Swapping residues in a minibinder against signal peptidase I

The binder covered a patch of exposed strands, rich in aromatic and aliphatic side chains and bordered by polar loops, on signal peptidase I from Paludifilum halophilum. All structures and binding outcomes here were computed predictions, with nothing measured.

Target sequence: MFTLAYVLLFYFYDGYFLVGNSMEPTLHEEDFVLVQTETEAFERRDVVLFQPEDSEWIFSKRIIGLPGEIVEGRNHRVYINEKPLAEPYTQPSINDFGPVKVPKDHVFVLGDNRLESADSREFGPIPIRSIIGRADVIVYPLNHLKWL

Starting binder, 66 residues: EEERYDKLEKLLVKAFLNGDSNLFFRAGDRDKVLEIVKRYRERAKKNPEDIEEIAYEMMKELEEVQ

In silico complex, binder last:
Amino acid sequence: MFTLAYVLLFYFYDGYFLVGNSMEPTLHEEDFVLVQTETEAFERRDVVLFQPEDSEWIFSKRIIGLPGEIVEGRNHRVYINEKPLAEPYTQPSINDFGPVKVPKDHVFVLGDNRLESADSREFGPIPIRSIIGRADVIVYPLNHLKWL
Amino acid sequence: EEERYDKLEKLLVKAFLNGDSNLFFRAGDRDKVLEIVKRYRERAKKNPEDIEEIAYEMMKELEEVQ
Repeated sequence: MFTLAYVLLFYFYDGYFLVGNSMEPTLHEEDFVLVQTETEAFERRDVVLFQPEDSEWIFSKRIIGLPGEIVEGRNHRVYINEKPLAEPYTQPSINDFGPVKVPKDHVFVLGDNRLESADSREFGPIPIRSIIGRADVIVYPLNHLKWL
Repeated sequence: EEERYDKLEKLLVKAFLNGDSNLFFRAGDRDKVLEIVKRYRERAKKNPEDIEEIAYEMMKELEEVQ
């Protein structure tokens, strides 16, 4: 029972530490994060890790736009299909961008540190298959312990 | 076939050096990774015109730690 539970946890989760500030205040440099690696269903507002094709390097952003949606920044707000998106994880301070139609099998991603993030505003939506997992929980340091 | 995906990698590593992205690392020599990154961030700040070369060198040095 416990041995099977350890195998399933290890199979579904990997641990990562991060360097960089583009997901502040959600993630801080040196946070240690558990990442769920065995999901195919991603939702709006999920924090995901992705690798560009053939890259060894792992980056992270938040999913904002889903396949088929139109994403736009205006009046310091993000809009999805012309409706303002509630974004409790960040300060409402974003430049104008788009509109961008999110292709099939792609997502539009933003860093939570909106003024200090290179994301889909610059490089467009990313393929869902480039996503290697969802960041679920910060487990260290303990004063940052939280579900994402 | 074009190397479109190499362009995204380069963009994101350069953005990381400019404080506009993040990198995730599996468990390893955490202190060595942080030392390398700090050194290259400072070099990129002082020499922004060399950002592509600095990014390349940082990536190579990080590969040796992992």

The binder's short strand, around positions 23 to 25, made backbone hydrogen bonds to target F17, V19 and I58, and three helices packed around it. Each round was compared with the parent sequence, meaning the best design so far. Swapped residues always belong to the binder, and the partners they touch belong to the target.

Round 1 was L23→I/A27→P. L23 lay against target F59, while loop residue A27 only grazed G15. The pair ranked better and became the parent sequence. I23 kept the same contacts, and P27 settled onto target G15 and F32. Isoleucine favors strands and proline stiffens loops, so either could have helped.

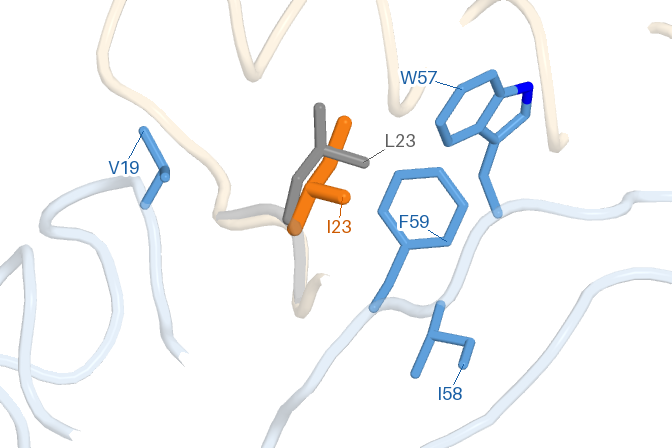
L23→I near target V19, W57, I58 and F59, with the old side chain gray, the new one orange and target residues blue. In every panel, a dashed line is a polar contact in that particular model; the text counts only contacts that most of the models share.

Round 2 tried L12→W in the first helix, where leucine nestled among target F50, F59 and F123. It ranked far worse. Tryptophan added contacts with target P52 and D119, but binder L8 and V13 lost their packing. The large ring probably pushed the helix out of its seat.

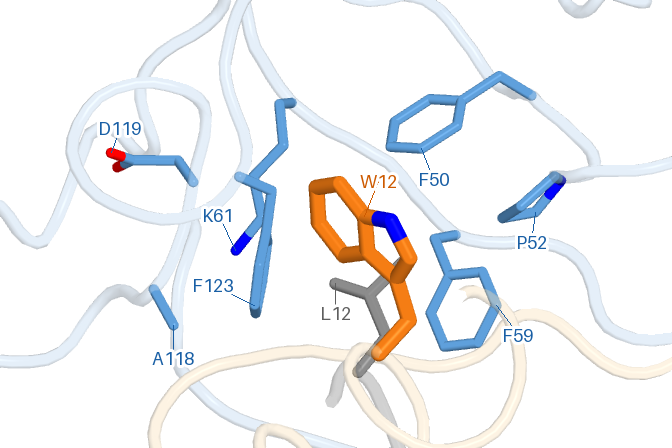
L12→W among target F50, P52, F59, D119 and F123.

In round 3, L12→E/F24→D changed that leucine and a strand phenylalanine resting on target Y16, L18, L27, V33, L49, I58 and S60. The design ranked far worse. E12 formed a salt bridge with target K61 and D24 hydrogen-bonded to S60, but contacts with F50, L18, L27 and V33 vanished. The new bonds likely could not repay the cost of burying carboxylates.

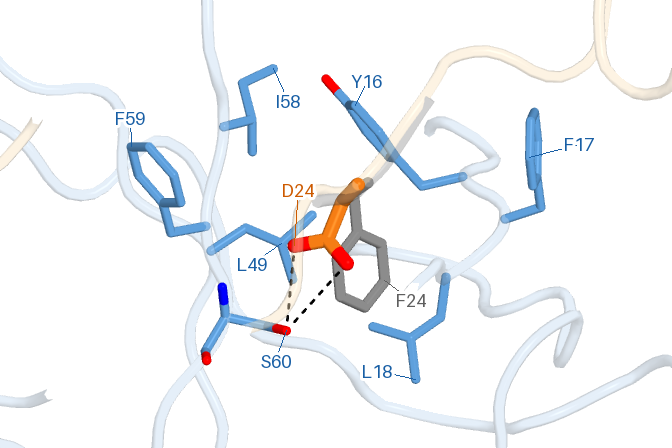
F24→D beside target Y16, L18, L49, I58 and S60.

Round 4 combined L11→I/E63→K. L11 touched target F123, and E63, in the third helix, lay against W57 and the like-charged E56. The ranking was essentially unchanged, so the parent sequence stayed. I11 added target E122 and K63 made a salt bridge with E56, which may have been too exposed to water to be worth much.

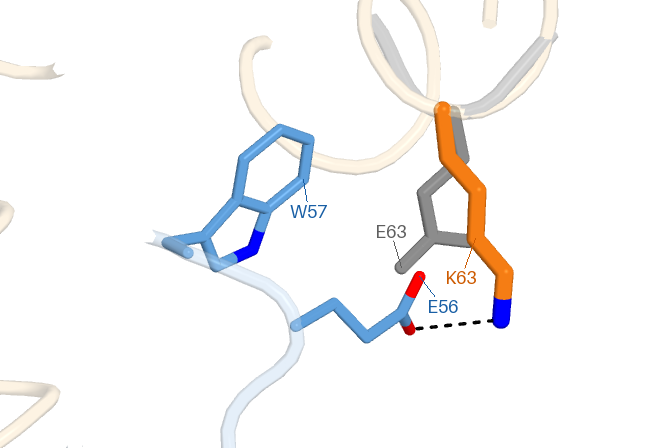
E63→K next to target E56 and W57.

Round 5 brought F24→L/R30→K. F24 occupied the hydrophobic site around target L18, L49 and I58, while R30, in the second helix, lay on F17 and paired with E30. This ranked better, and both swaps entered the parent sequence. L24 gave up target L27 and V33 but gained F59, and K30 kept the salt bridge. Leucine may have fitted more comfortably, though neither swap was tested alone.

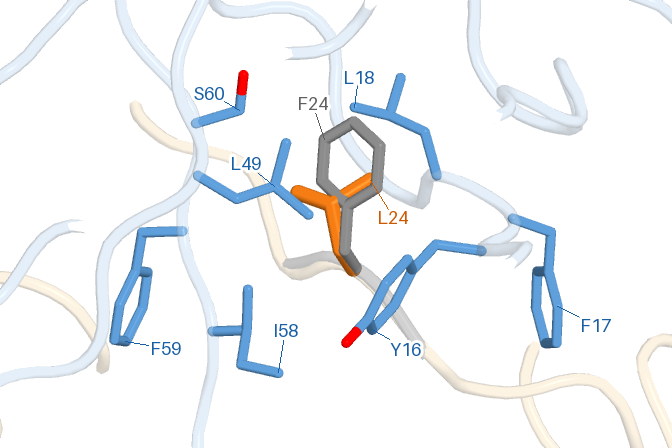
L24 replacing F24 amid target Y16, L18, L49, I58 and F59.

Round 6 was F25→R/Q66→I. The strand's F25 contacted target F17, V19 and W57, whereas the terminal Q66 just brushed W57. The result ranked far worse. R25 held on to F17 alone, and I66 hardly reached the target. Replacing a well-packed ring with a charge seemed the likelier cause.

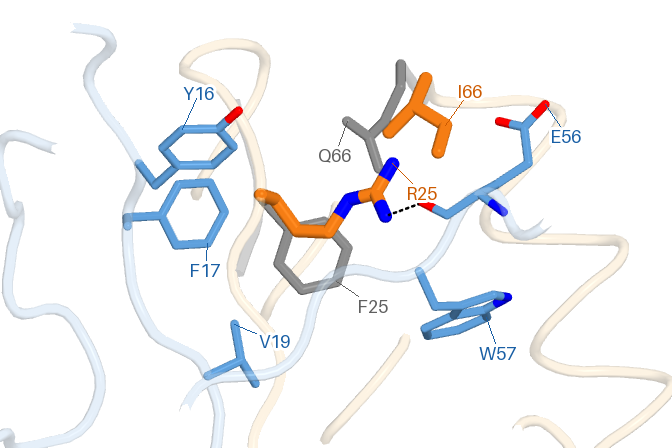
F25→R and Q66→I with target F17, V19, E56 and W57.

Round 7, L12→F/F25→Y, altered the leucine between target F50, F59 and F123 and the ring beside F17, V19 and W57. It ranked far worse. The binder could not be placed reliably on the target, so there were no contacts to explain the drop.

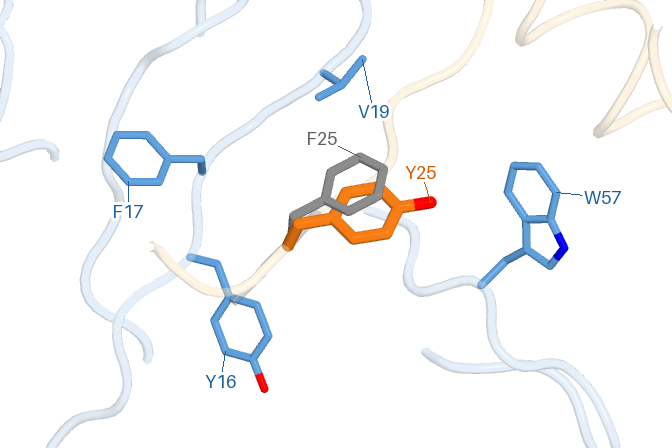
F25→Y with target Y16, F17, V19 and W57.

Round 8 tested D20→L in the loop before the strand. D20 touched target E116 and S117 and shared a backbone hydrogen bond with A118. The design ranked about level and was not kept. Leucine preserved all these contacts, suggesting that the backbone mattered more here than the side chain.

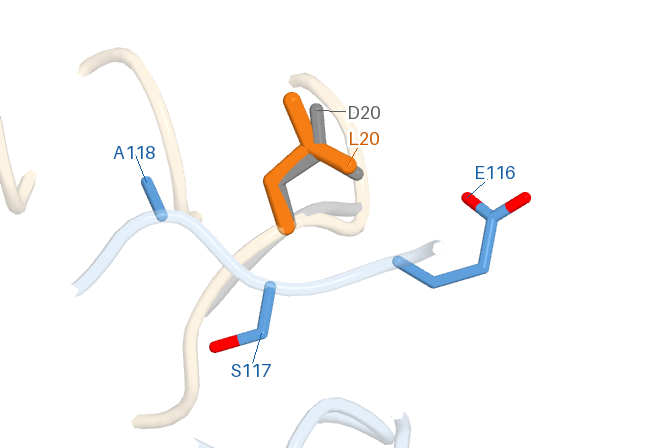
D20→L beside target E116, S117 and A118.

With L12→R/F25→I, round 9 replaced the residues packed against target F50, F59 and F123 and against F17, V19 and W57. This combination ranked far worse. R12 left F50 and formed a salt bridge with target D54, while I25 lost W57. Arginine apparently reached for a polar partner at the expense of hydrophobic packing.

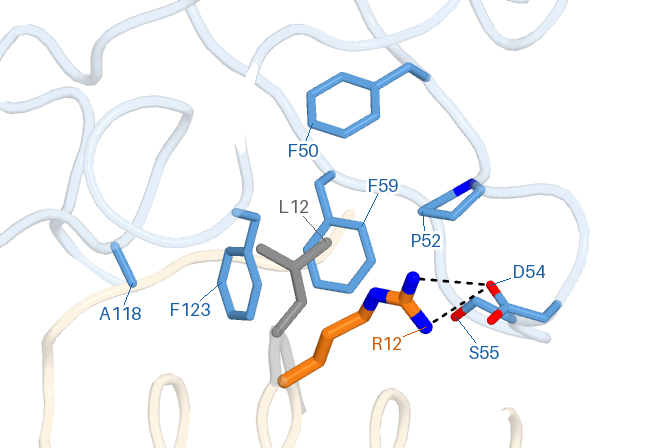
L12→R near target F50, P52, D54, F59 and F123.

Round 10 put L12→N/F25→W into the same two hydrophobic sites, around target F59 and F17 respectively. It too ranked far worse. N12 touched the same three rings as leucine, but a polar amide was probably a poor match for them. W25, despite its size, lost target V19 and W57.

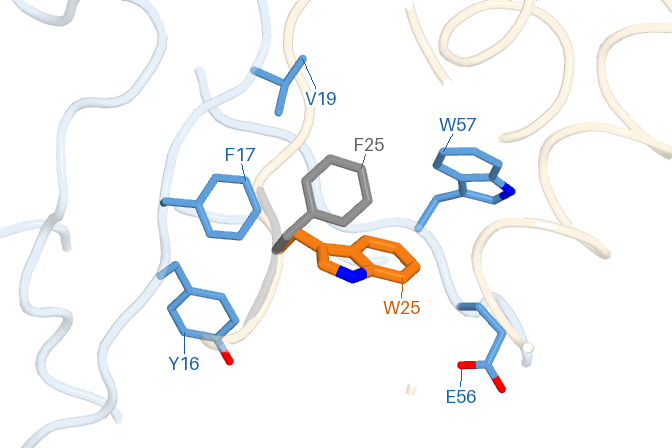
F25→W with target F17, V19, E56 and W57.

Round 11 made the single swap L11→W, at a helix position then touching target E122 and F123. The design ranked worse. Tryptophan had the same partners, so the contacts did not explain the loss.

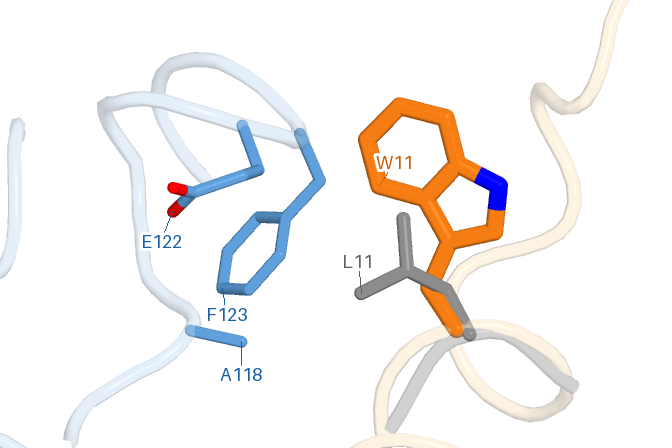
L11→W by target A118, E122 and F123.

In round 12, F25→Y/M59→I changed two residues that leaned on target W57, with F25 also covering F17 and V19. The pair ranked far worse. I59 still touched W57 but Y25 did not, and binder K30 and V33 lost their respective contacts with target E30 and F17. The added hydroxyl may have disturbed this cluster, although I59 could have contributed.

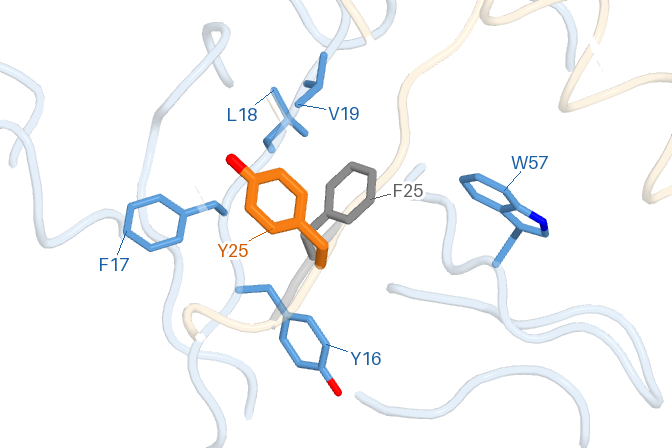
F25→Y near target F17, L18, V19 and W57.

Round 13 paired L12→R/F25→W, again replacing the leucine on target F50, F59 and F123 and the phenylalanine on F17, V19 and W57. It ranked far worse. R12 once more traded F50 for a salt bridge with D54, and W25 kept W57 but missed V19. Neither seemed to fill its site as the original had.

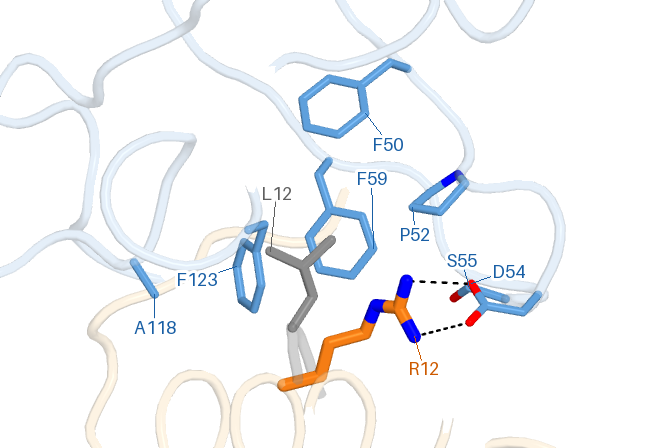
L12→R with target F50, D54, S55, F59 and F123.

Round 14 was D20→E/I23→P. D20 sat against target E116, S117 and A118, and I23 lay on F59 while pairing its backbone with V19. The outcome ranked worse. E20 put its charge near target E116. P23 kept a backbone bond to V19, but binder N22 lost its grip on target G20 and its hydrogen bond to S60. Charge repulsion or a proline-distorted strand could have been responsible.

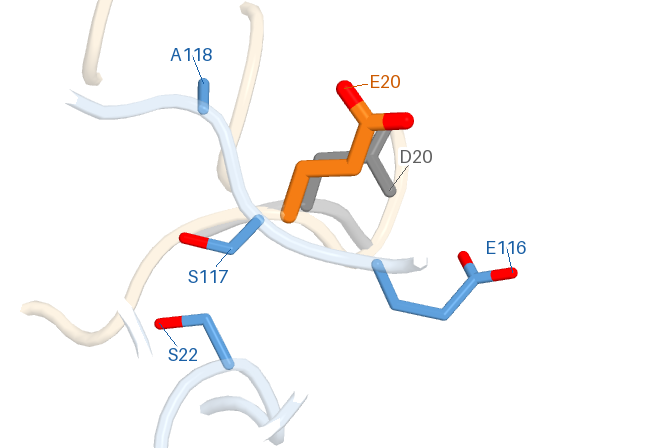
D20→E near target S22, E116, S117 and A118.

Round 15 tried F25→V/V37→S. F25 spanned target F17, V19 and W57, and V37 pressed on V19 from the second helix. This ranked worse. V25 touched only F17 and S37 scarcely reached V19, so the smaller side chains probably left the patch underpacked.

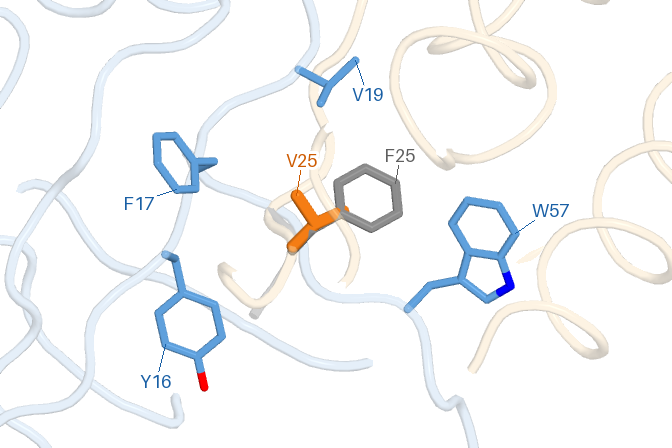
F25→V with target Y16, F17, V19 and W57.

In round 16, N22→A/L34→E replaced a loop asparagine hydrogen-bonded to target S22 and S60 and a helix leucine resting on V19 and E30. The design ranked worse. A22 kept its backbone bond to S22 but lost the side-chain bonds, and E34 had no lasting contact with the target. Either loss could have accounted for the drop.

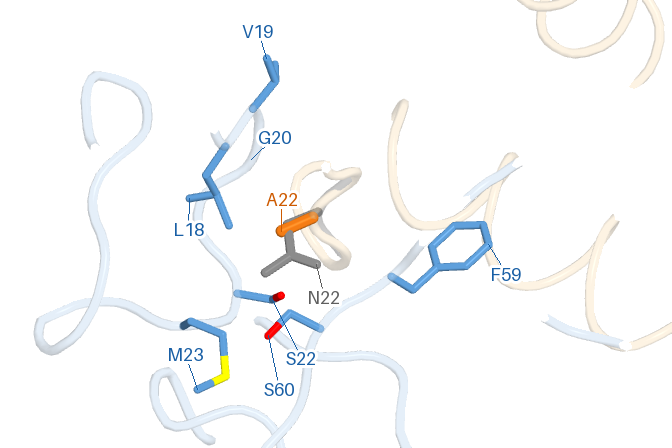
N22→A among target L18, G20, S22 and S60.

Round 17 changed adjacent strand residues, L24→M/F25→W. L24 sat in the site around target L18, L49, I58 and F59, and F25 met F17, V19 and W57. They ranked far worse. M24 kept most partners, exchanging F59 for target V33, while W25 retained only F17. Tryptophan was the stronger suspect, since every design carrying it here had fared poorly.

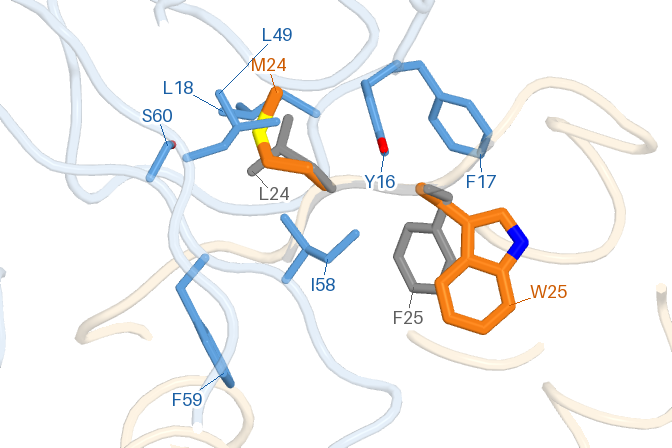
L24→M and F25→W with target Y16, F17, L18, L49 and I58.

Round 18 was K10→I, at a first-helix position with no persistent target contact. It ranked better and joined the parent sequence. I10 did not touch the target either, but binder V13 regained its contact with target F59. The effect may have been indirect, through a small shift of the helix.

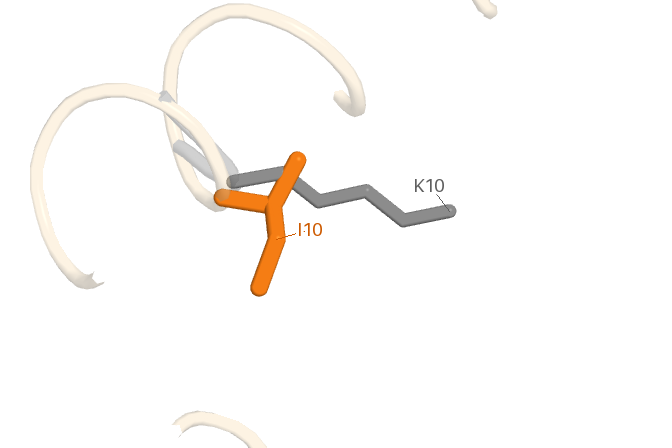
K10→I, with no target residue near enough to be shown.

Round 19 tested I23→E, where isoleucine lay on target F59 and bonded to the backbone of V19. It ranked far worse. Glutamate kept that bond and touched both W57 and F59, while binder V13, P27 and E63 each lost a contact. A charge against these aromatic rings was likely costly.

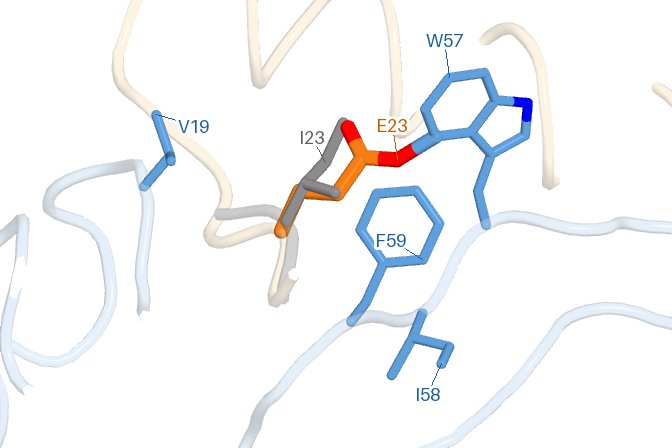
I23→E beside target V19, W57, I58 and F59.

The best design came from round 18 and carried K10→I/L23→I/F24→L/A27→P/R30→K. It ranked far better than the start in predicted binding, and its interface was modelled with confidence.

Final binder: EEERYDKLEILLVKAFLNGDSNILFRPGDKDKVLEIVKRYRERAKKNPEDIEEIAYEMMKELEEVQ

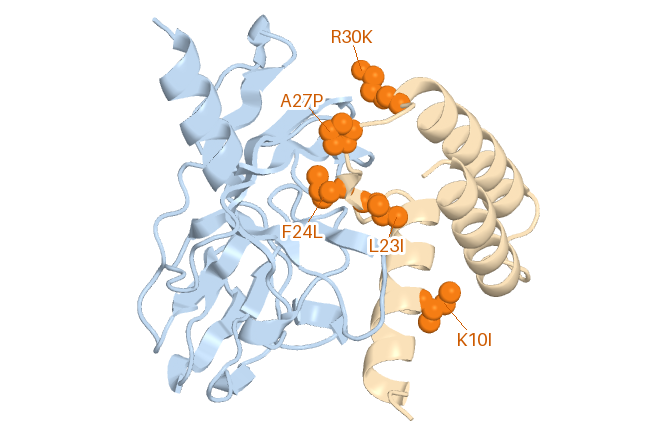
The whole final complex, with the target pale blue, the binder pale orange and side chains that differ from the start as orange spheres.

For this target, the predictions favored a backbone-paired binder strand with snug hydrophobic side chains: isoleucine at 23 against target F59, leucine at 24 among L18, L49 and I58, and phenylalanine at 25 over F17 and V19. Every design that replaced F25 ranked lower, although each carried a second swap. In the first helix they favored leucine at 12, between target F50, F59 and F123, and an aliphatic residue at 11. The best design also had I10 off the interface, N22 for hydrogen bonds, P27 against target F32, K30 paired with target E30, and L34 and V37 covering target V19. Binder positions 20 and 63 appeared more tolerant. The predictions argued against tryptophan at 11, 12 or 25, and against charges at 12, 23, 24 or 25, even when these formed a new salt bridge or hydrogen bond.